# Tuning a nanobody against a copper-binding protein

A methionine sits on a helix of this target, its flexible, oily side chain among glutamates, a lysine and a histidine. The target is a copper-binding protein from Gammaproteobacteria, possibly a single domain of it, and the binder is a nanobody. Every structure and binding effect here comes from computation, and none is measured.

Target sequence: MEGHEGHKMSAVGMPAAKGAVPNKTITVHMMDTMKYNFSNLAGIEEGDIVKFVVMNKGKIPHEFGIGSIEEQVAHRKMMKEMPNMKHEDGSTVSVEPGKSKELIWQFIGDETAQFACNVPGHFEAGMHAEVELH

Starting nanobody: QVQLQESGGGLVQSGGSLRLSCAASRNINILELMGWYRQAPGNQRELVASILRTGMTAYVDSVKGRFTISRDIAENTVYLQMNSLNPEDTAVYYCKGDRITADYEYIYWGKGTQVTVSS

Structure prediction before any mutation:
Amino acid sequence: MEGHEGHKMSAVGMPAAKGAVPNKTITVHMMDTMKYNFSNLAGIEEGDIVKFVVMNKGKIPHEFGIGSIEEQVAHRKMMKEMPNMKHEDGSTVSVEPGKSKELIWQFIGDETAQFACNVPGHFEAGMHAEVELH
Amino acid sequence: QVQLQESGGGLVQSGGSLRLSCAASRNINILELMGWYRQAPGNQRELVASILRTGMTAYVDSVKGRFTISRDIAENTVYLQMNSLNPEDTAVYYCKGDRITADYEYIYWGKGTQVTVSS
Repeated sequence: MEGHEGHKMSAVGMPAAKGAVPNKTITVHMMDTMKYNFSNLAGIEEGDIVKFVVMNKGKIPHEFGIGSIEEQVAHRKMMKEMPNMKHEDGSTVSVEPGKSKELIWQFIGDETAQFACNVPGHFEAGMHAEVELH
Repeated sequence: QVQLQESGGGLVQSGGSLRLSCAASRNINILELMGWYRQAPGNQRELVASILRTGMTAYVDSVKGRFTISRDIAENTVYLQMNSLNPEDTAVYYCKGDRITADYEYIYWGKGTQVTVSS
């Protein structure tokens, strides 16, 4: 058996350690209009531990995933190749209509993070946002 | 400009194991997505397993629980550990790597390694 069982690393951070206390909380409303509405996205800094409270306000399933632009392209490509698999990990939550999930992320690394829905077709329809870290 | 070379194929009895290796000519961290594909005679090449640069893995249903994709960044190598092999796993196995930039995608294929599972 090989491989490290530790945290998965992204260019823009990692899932927060178990028990870590978020220093910011942001609500995210996911809309069938292929939009994310954030309560407050400004002022995320290097090292911040952010709790995202992700609410699906629509009638179809949506995802909220965090990564670099390139990581999100690769993730979408993997999803297109295996469209019937749910791909949740520490960087992505899939949320059914009318439901909510939490995603707790520590921002470390590259200065641009992208939030995206990688359900096939949703990113292309505009379901993404970017944030610059300070 | 990335060259991929598979090794570790061969003949194995049903129920046996093999470990495939895919050596890259350059640092595999430039490849945002890597995967193993296979092609049996008369069939189309099909995805077996994939791995993101971040470490997330995915498997087709027919190999879940039997195959494990992994990588060793220091050795510039991606592996496919294949356990509980059966004759239906007989195929040429190919390594694929995708380099994704903001502007372009580059796709690299290895030349393949034969896996034969005898009954």

Numbering runs sequentially along each chain, without an antibody numbering scheme. That methionine is target M78, and the nanobody's CDR2 loop initially lies over it. Nearby, binder R53 pairs with target E71, binder D98 and E105 pair with target K77, and binder Y37 hydrogen-bonds to target E81.

Each variant mutates the nanobody and is compared with the working design, the best one so far.

## 1. Positions 29 and 56

Q: What happens with N to D at position 29 in CDR1 and M to G at position 56 in CDR2?

A: Predicted binding is stronger, and this becomes the working design. Binder N29 has no steady partner, whereas the negative D29 forms a salt bridge with target K8. Glycine gives up the methionine's packing against target H75, M78 and H87. The new charge pair may outweigh that loss, though the mutations are not separated.

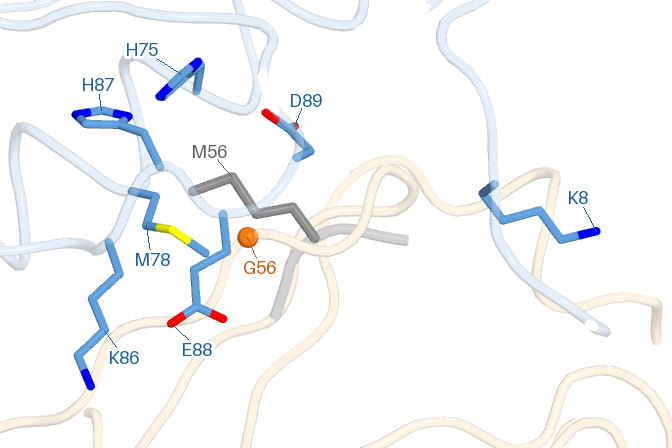
M to G at position 56 near target H75, M78 and H87, with the old side chain gray, the new orange and target residues blue. Throughout, dashed lines are the polar contacts of just the one model drawn; only those that persist from model to model count as bonds in the text.

## 2. Positions 57 and 104

Q: What about T to D at position 57 in CDR2 and Y to G at position 104 in CDR3?

A: This is a better predicted binder, and both mutations carry forward. The contacts do not explain why. Position 57 trades a backbone hydrogen bond with target K86 for glancing contact, and position 104 has no lasting contact either way.

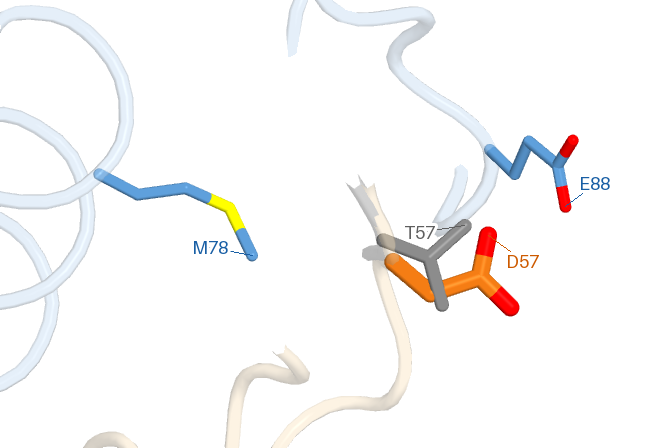
T to D at position 57, with target M78 and E88.

## 3. Positions 52 and 101

Q: How do L to V at position 52 and T to S at position 101 fare?

A: Predicted affinity is lower, so the working design stays. In CDR2, leucine lies against target A74, H75 and M78, while the shorter valine misses H75. Position 101 in CDR3 only brushes target E70 with either residue, making position 52 the likelier cause.

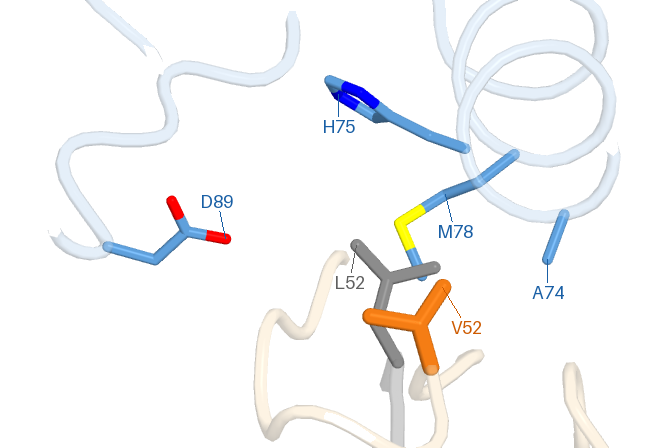
L to V at position 52, facing target A74, H75 and M78.

## 4. Positions 54 and 58

Q: What follows from T to L at position 54 and A to L at position 58, both in CDR2?

A: The variant is a poorer predicted binder and is dropped. Both leucines keep their predecessors' partners: target S10 and E71 for position 54, which adds K8, and target M78, M82 and M85 for position 58. However, binder R53 loses its hydrogen bond to the target M9 backbone. The extra bulk may shift the loop.

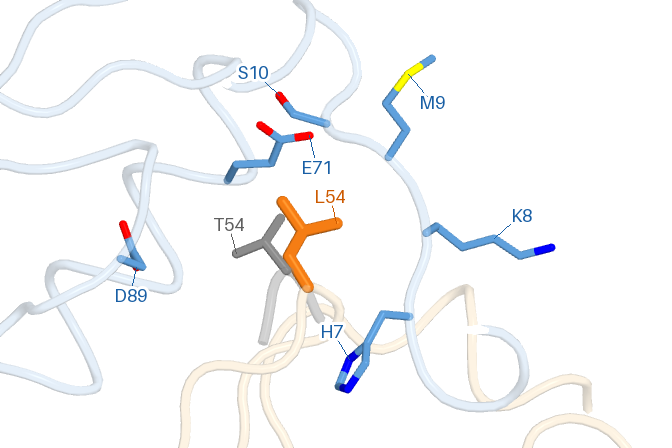
T to L at position 54, near target K8, S10 and E71.

## 5. Positions 52 and 53

Q: What do L to I at position 52 and R to F at position 53 do?

A: Predicted binding is far weaker, and neither is kept. Isoleucine holds target M78 and reaches M85 but leaves A74 and H75. Phenylalanine rests against target K8 and E71, unable to reproduce arginine's salt bridge to E71 or hydrogen bond to M9. Either change could contribute.

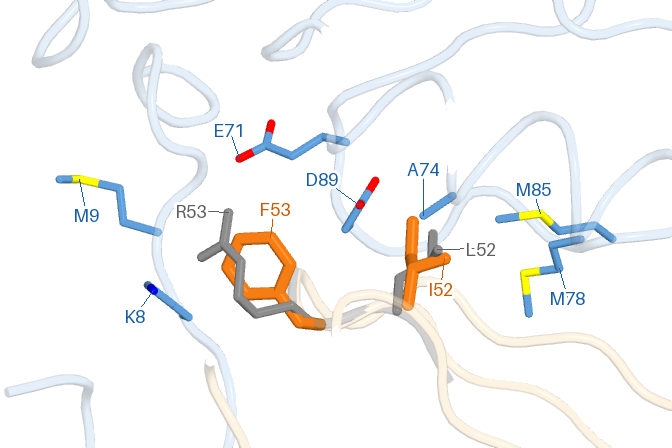
R to F at position 53 and L to I at position 52, with target M9, E71, A74 and M78.

## 6. Positions 32 and 59

Q: How about E to T at position 32 in CDR1 and Y to L at position 59 in CDR2?

A: Predicted affinity falls, leaving the working design unchanged. Threonine removes a negative charge near target E71 and adds contact with A74, which sounds helpful. But binder R53 loses its bond to target M9, and binder T54 leaves target E71, possibly offsetting any benefit. Position 59 still only grazes target M82.

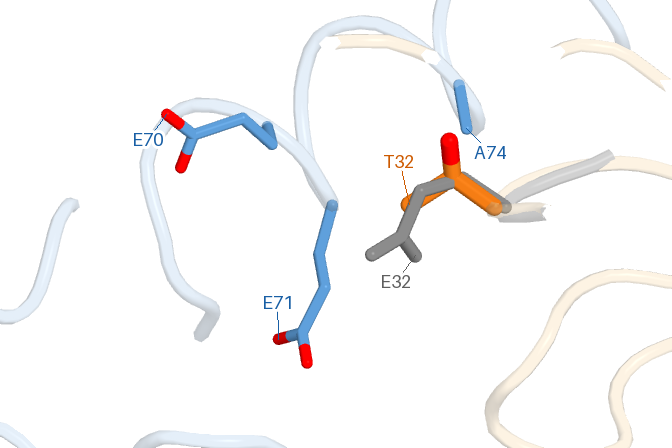
E to T at position 32, beside target E70, E71 and A74.

## 7. Positions 33 and 59

Q: What comes of L to S at position 33 in CDR1 and Y to T at position 59?

A: This variant is a poorer predicted binder and is set aside. Leucine covers target M78, whereas the small, polar serine finds no stable partner. Position 59 stays peripheral. New contacts appear at binder S50 and D57, but binder Y37 loses its hydrogen bond to target E81.

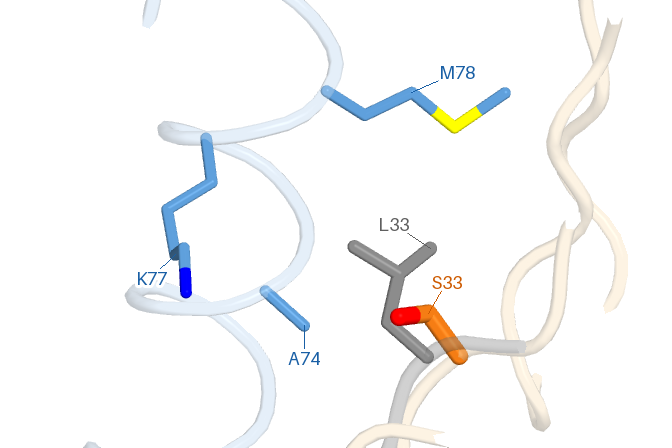
L to S at position 33, near target A74, K77 and M78.

## 8. Positions 32 and 53

Q: What is the effect of E to L at position 32 with R to G at position 53?

A: Predicted binding is about the same, so the working design stands. Glycine loses arginine's links to target M9 and E71. Meanwhile, leucine lies against target E70 and E71 without repelling them, and binder K96 pairs with target E81. These gains may compensate, and the arginine appears dispensable in this combination.

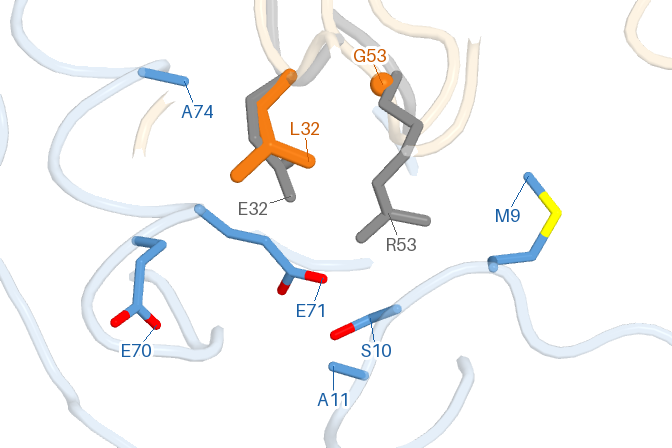
E to L at position 32 and R to G at position 53, with target M9, E70 and E71.

## 9. Positions 32 and 57

Q: And E to L at position 32 with D to T at position 57?

A: Predicted affinity hardly moves, and neither mutation is adopted. Leucine keeps contact with target E70 and removes the like-charge pairing with E71, while binder R53 loses its bond to target M9. The restored threonine only skims target M85 and H87. Removing the charge at position 32 again brings no net gain.

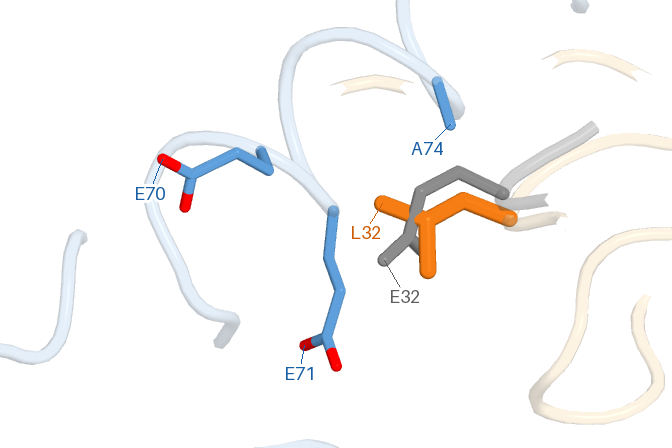
E to L at position 32, next to target E70, E71 and A74.

## 10. Positions 33 and 59

Q: What happens with L to D at position 33 and Y to W at position 59?

A: Predicted binding is much weaker, and the pair is discarded. The complex cannot be modelled reliably, so the new contacts are unknown. A charged aspartate plausibly suits target M78 poorly compared with leucine, though the bulky tryptophan could also interfere.

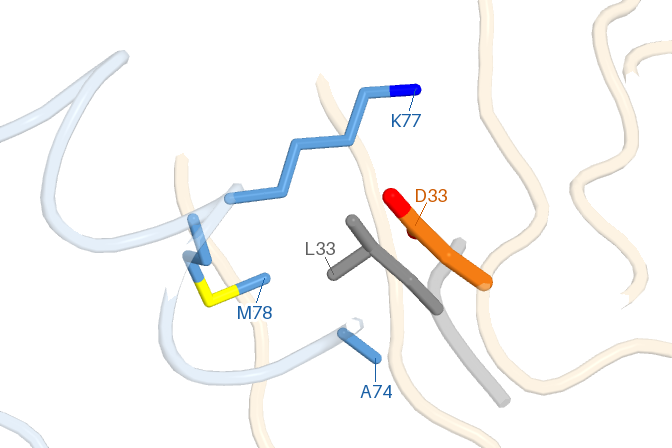
L to D at position 33, with target A74, K77 and M78.

## 11. Positions 33 and 58

Q: How do L to F at position 33 and A to V at position 58 fare?

A: The result is a far poorer predicted binder and is not retained. No dependable binding geometry emerges. Both original residues touch target M78, and both replacements are larger, so crowding is a reasonable guess.

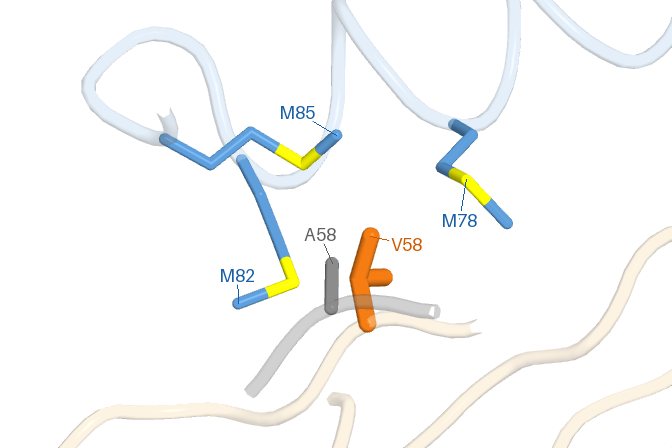
A to V at position 58, with target M78, M82 and M85.

## 12. Positions 50 and 55

Q: What about S to Q at position 50 and G to P at position 55, both in CDR2?

A: Predicted affinity is higher, making this the working design. Serine barely reaches the target, but the longer glutamine lies along target M78 and hydrogen-bonds to E81. Where glycine only brushes target K8, proline sits against H4 and H7.

Binder L52 and R53 also gain backbone hydrogen bonds with target H7, although R53 loses its bond to M9. Proline may stiffen the turn in a useful shape, but the two mutations share the credit.

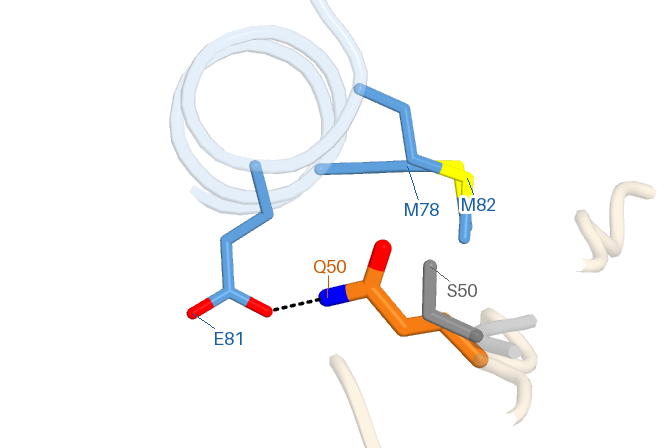
S to Q at position 50, facing target M78, E81 and M82.

## 13. Positions 29 and 55

Q: What follows from D to N at position 29 and P to D at position 55?

A: Predicted binding weakens sharply, so both are rejected. Neutral asparagine loses the salt bridge with target K8. The new aspartate touches K8 but abandons target H4 and H7, and binder L52 and R53 lose their backbone bonds to H7. Together, the mutations seem to loosen the hold on the target's N-terminal loop.

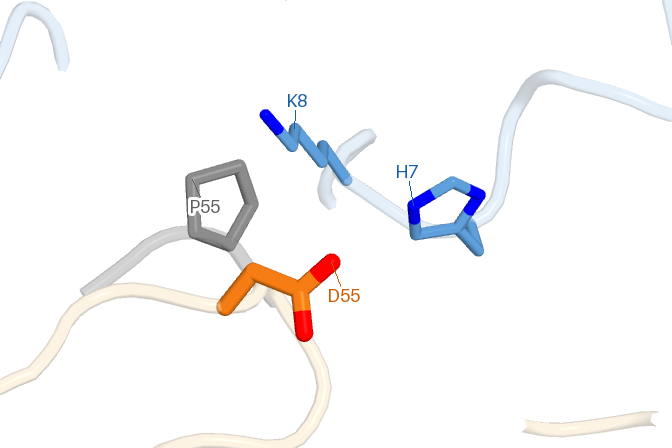
P to D at position 55 near target H7 and K8, with the old binder overlaid on the new pose.

## 14. Positions 106 and 107

Q: What do Y to D at position 106 and I to T at position 107 do in CDR3?

A: Predicted affinity is essentially unchanged, and the working design remains. Position 106 has no persistent contact before or after, and position 107 gives up only a light touch on target K77. Binder D98 also loses its salt bridge to K77, with no evident net cost.

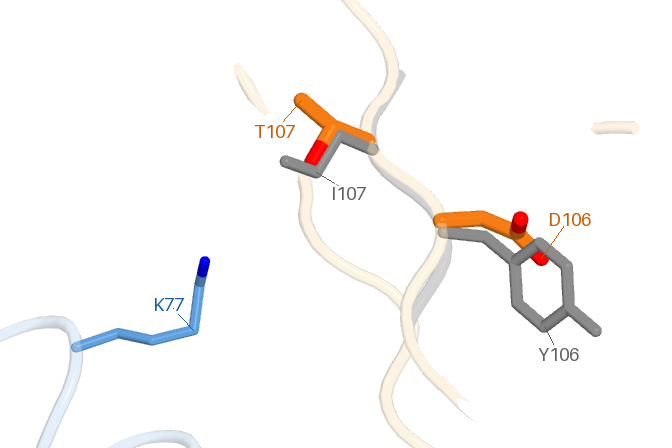
I to T at position 107 and Y to D at position 106, with target K77.

## 15. Positions 51 and 52

Q: How about I to V at position 51 and L to P at position 52?

A: The variant is a comparable predicted binder and is not carried forward. Valine has less contact with target H7 than isoleucine does. Proline leaves target A74 and H75 but preserves the M78 packing and the backbone bond to H7. Leucine's full reach is therefore not always needed, perhaps because proline supports the loop's shape.

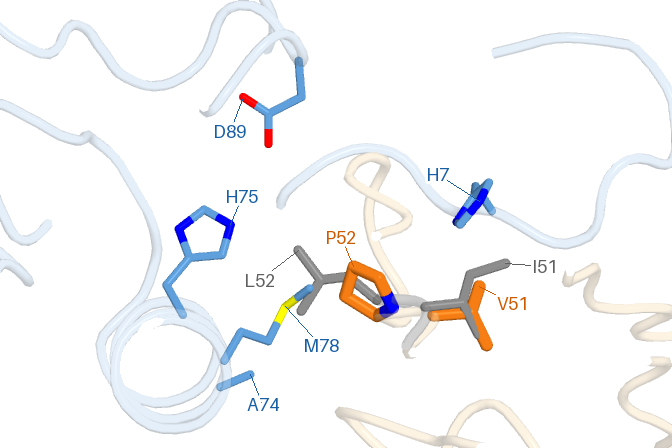
L to P at position 52 and I to V at position 51, with target H7, A74, H75 and M78.

## 16. Positions 52 and 102

Q: What comes of L to A at position 52 and A to Y at position 102 in CDR3?

A: Predicted binding is weaker, and both are dropped. Unlike proline, alanine keeps neither firm packing on target M78 nor the backbone bond to H7. Binder Q50 also loses its bond to target E81. Position 102 still just brushes target E70, which points toward position 52.

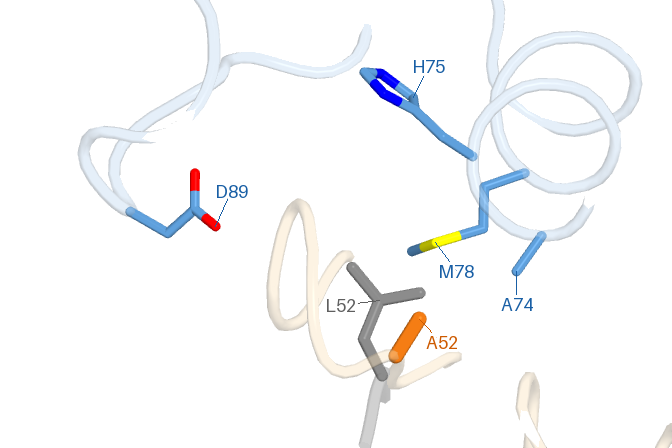
L to A at position 52, facing target A74, H75 and M78.

## 17. Positions 54 and 56

Q: What is the effect of T to N at position 54 with G to S at position 56?

A: Predicted affinity is far lower, and the working design holds. Position 54 keeps target S10 but loses E71 and its backbone bond to H7. Both new side chains settle against target D89. Binder Y37 and Q50 lose their bonds to target E81, suggesting a shift that spreads beyond the turn.

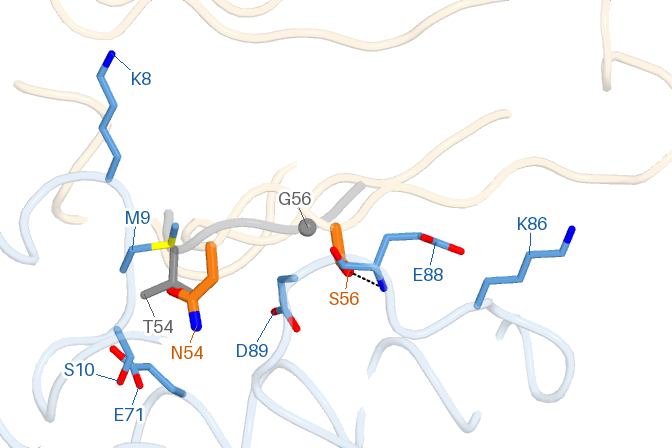
T to N at position 54 and G to S at position 56, near target S10, E71 and D89.

## 18. Positions 54 and 58

Q: What happens with T to M at position 54 and A to W at position 58?

A: This is a much poorer predicted binder and is not kept. Its placement on the target is too uncertain to read. Threonine fits against target S10 and E71, and alanine against M78 and M82, so the larger replacements may lack room.

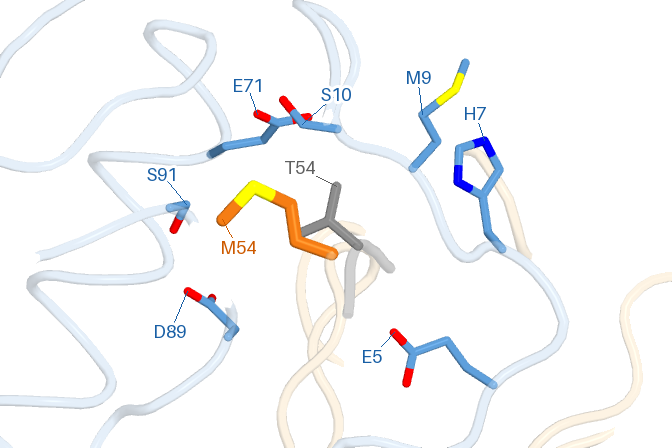
T to M at position 54, with target H7, S10 and E71.

## What this target wants

The best design overall is variant 12, which carries D29, Q50, P55, G56, D57 and G104. Its predicted binding is far stronger than the starting nanobody's, and its interface is modelled with confidence.

Final nanobody: QVQLQESGGGLVQSGGSLRLSCAASRNIDILELMGWYRQAPGNQRELVAQILRTPGDAYVDSVKGRFTISRDIAENTVYLQMNSLNPEDTAVYYCKGDRITADGEYIYWGKGTQVTVSS

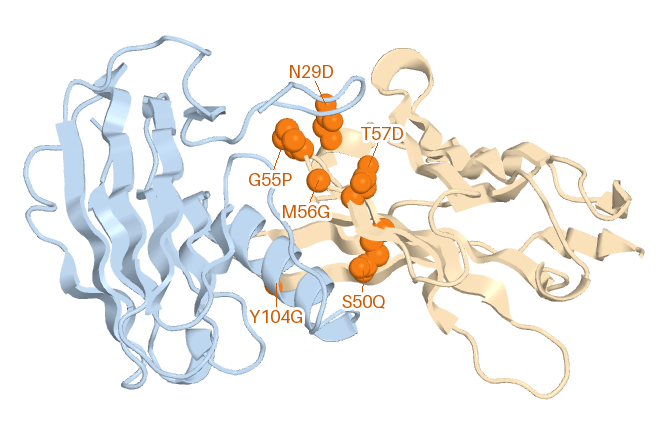
The final complex, with the target pale blue, the binder pale orange and side chains that differ from the start as orange spheres.

On the helix, the predictions favor a snug hydrophobic cover for target M78: leucine at binder position 33, leucine or possibly proline at 52, and a small alanine at 58. Polar partners surround it, with binder Q50 and Y37 bonding to target E81, binder D98 and E105 pairing with target K77, and binder R53 with target E71.

At the target's N-terminal loop, they favor an acidic residue at binder position 29 for target K8, and a CDR2 turn of T54, P55 and G56 that lets the backbone engage target H7.

They disfavor larger residues at binder positions 54 and 58, polar or aromatic ones at 33, and valine, isoleucine or alanine at 52. Because every variant pairs two mutations, these preferences for individual positions remain inferences.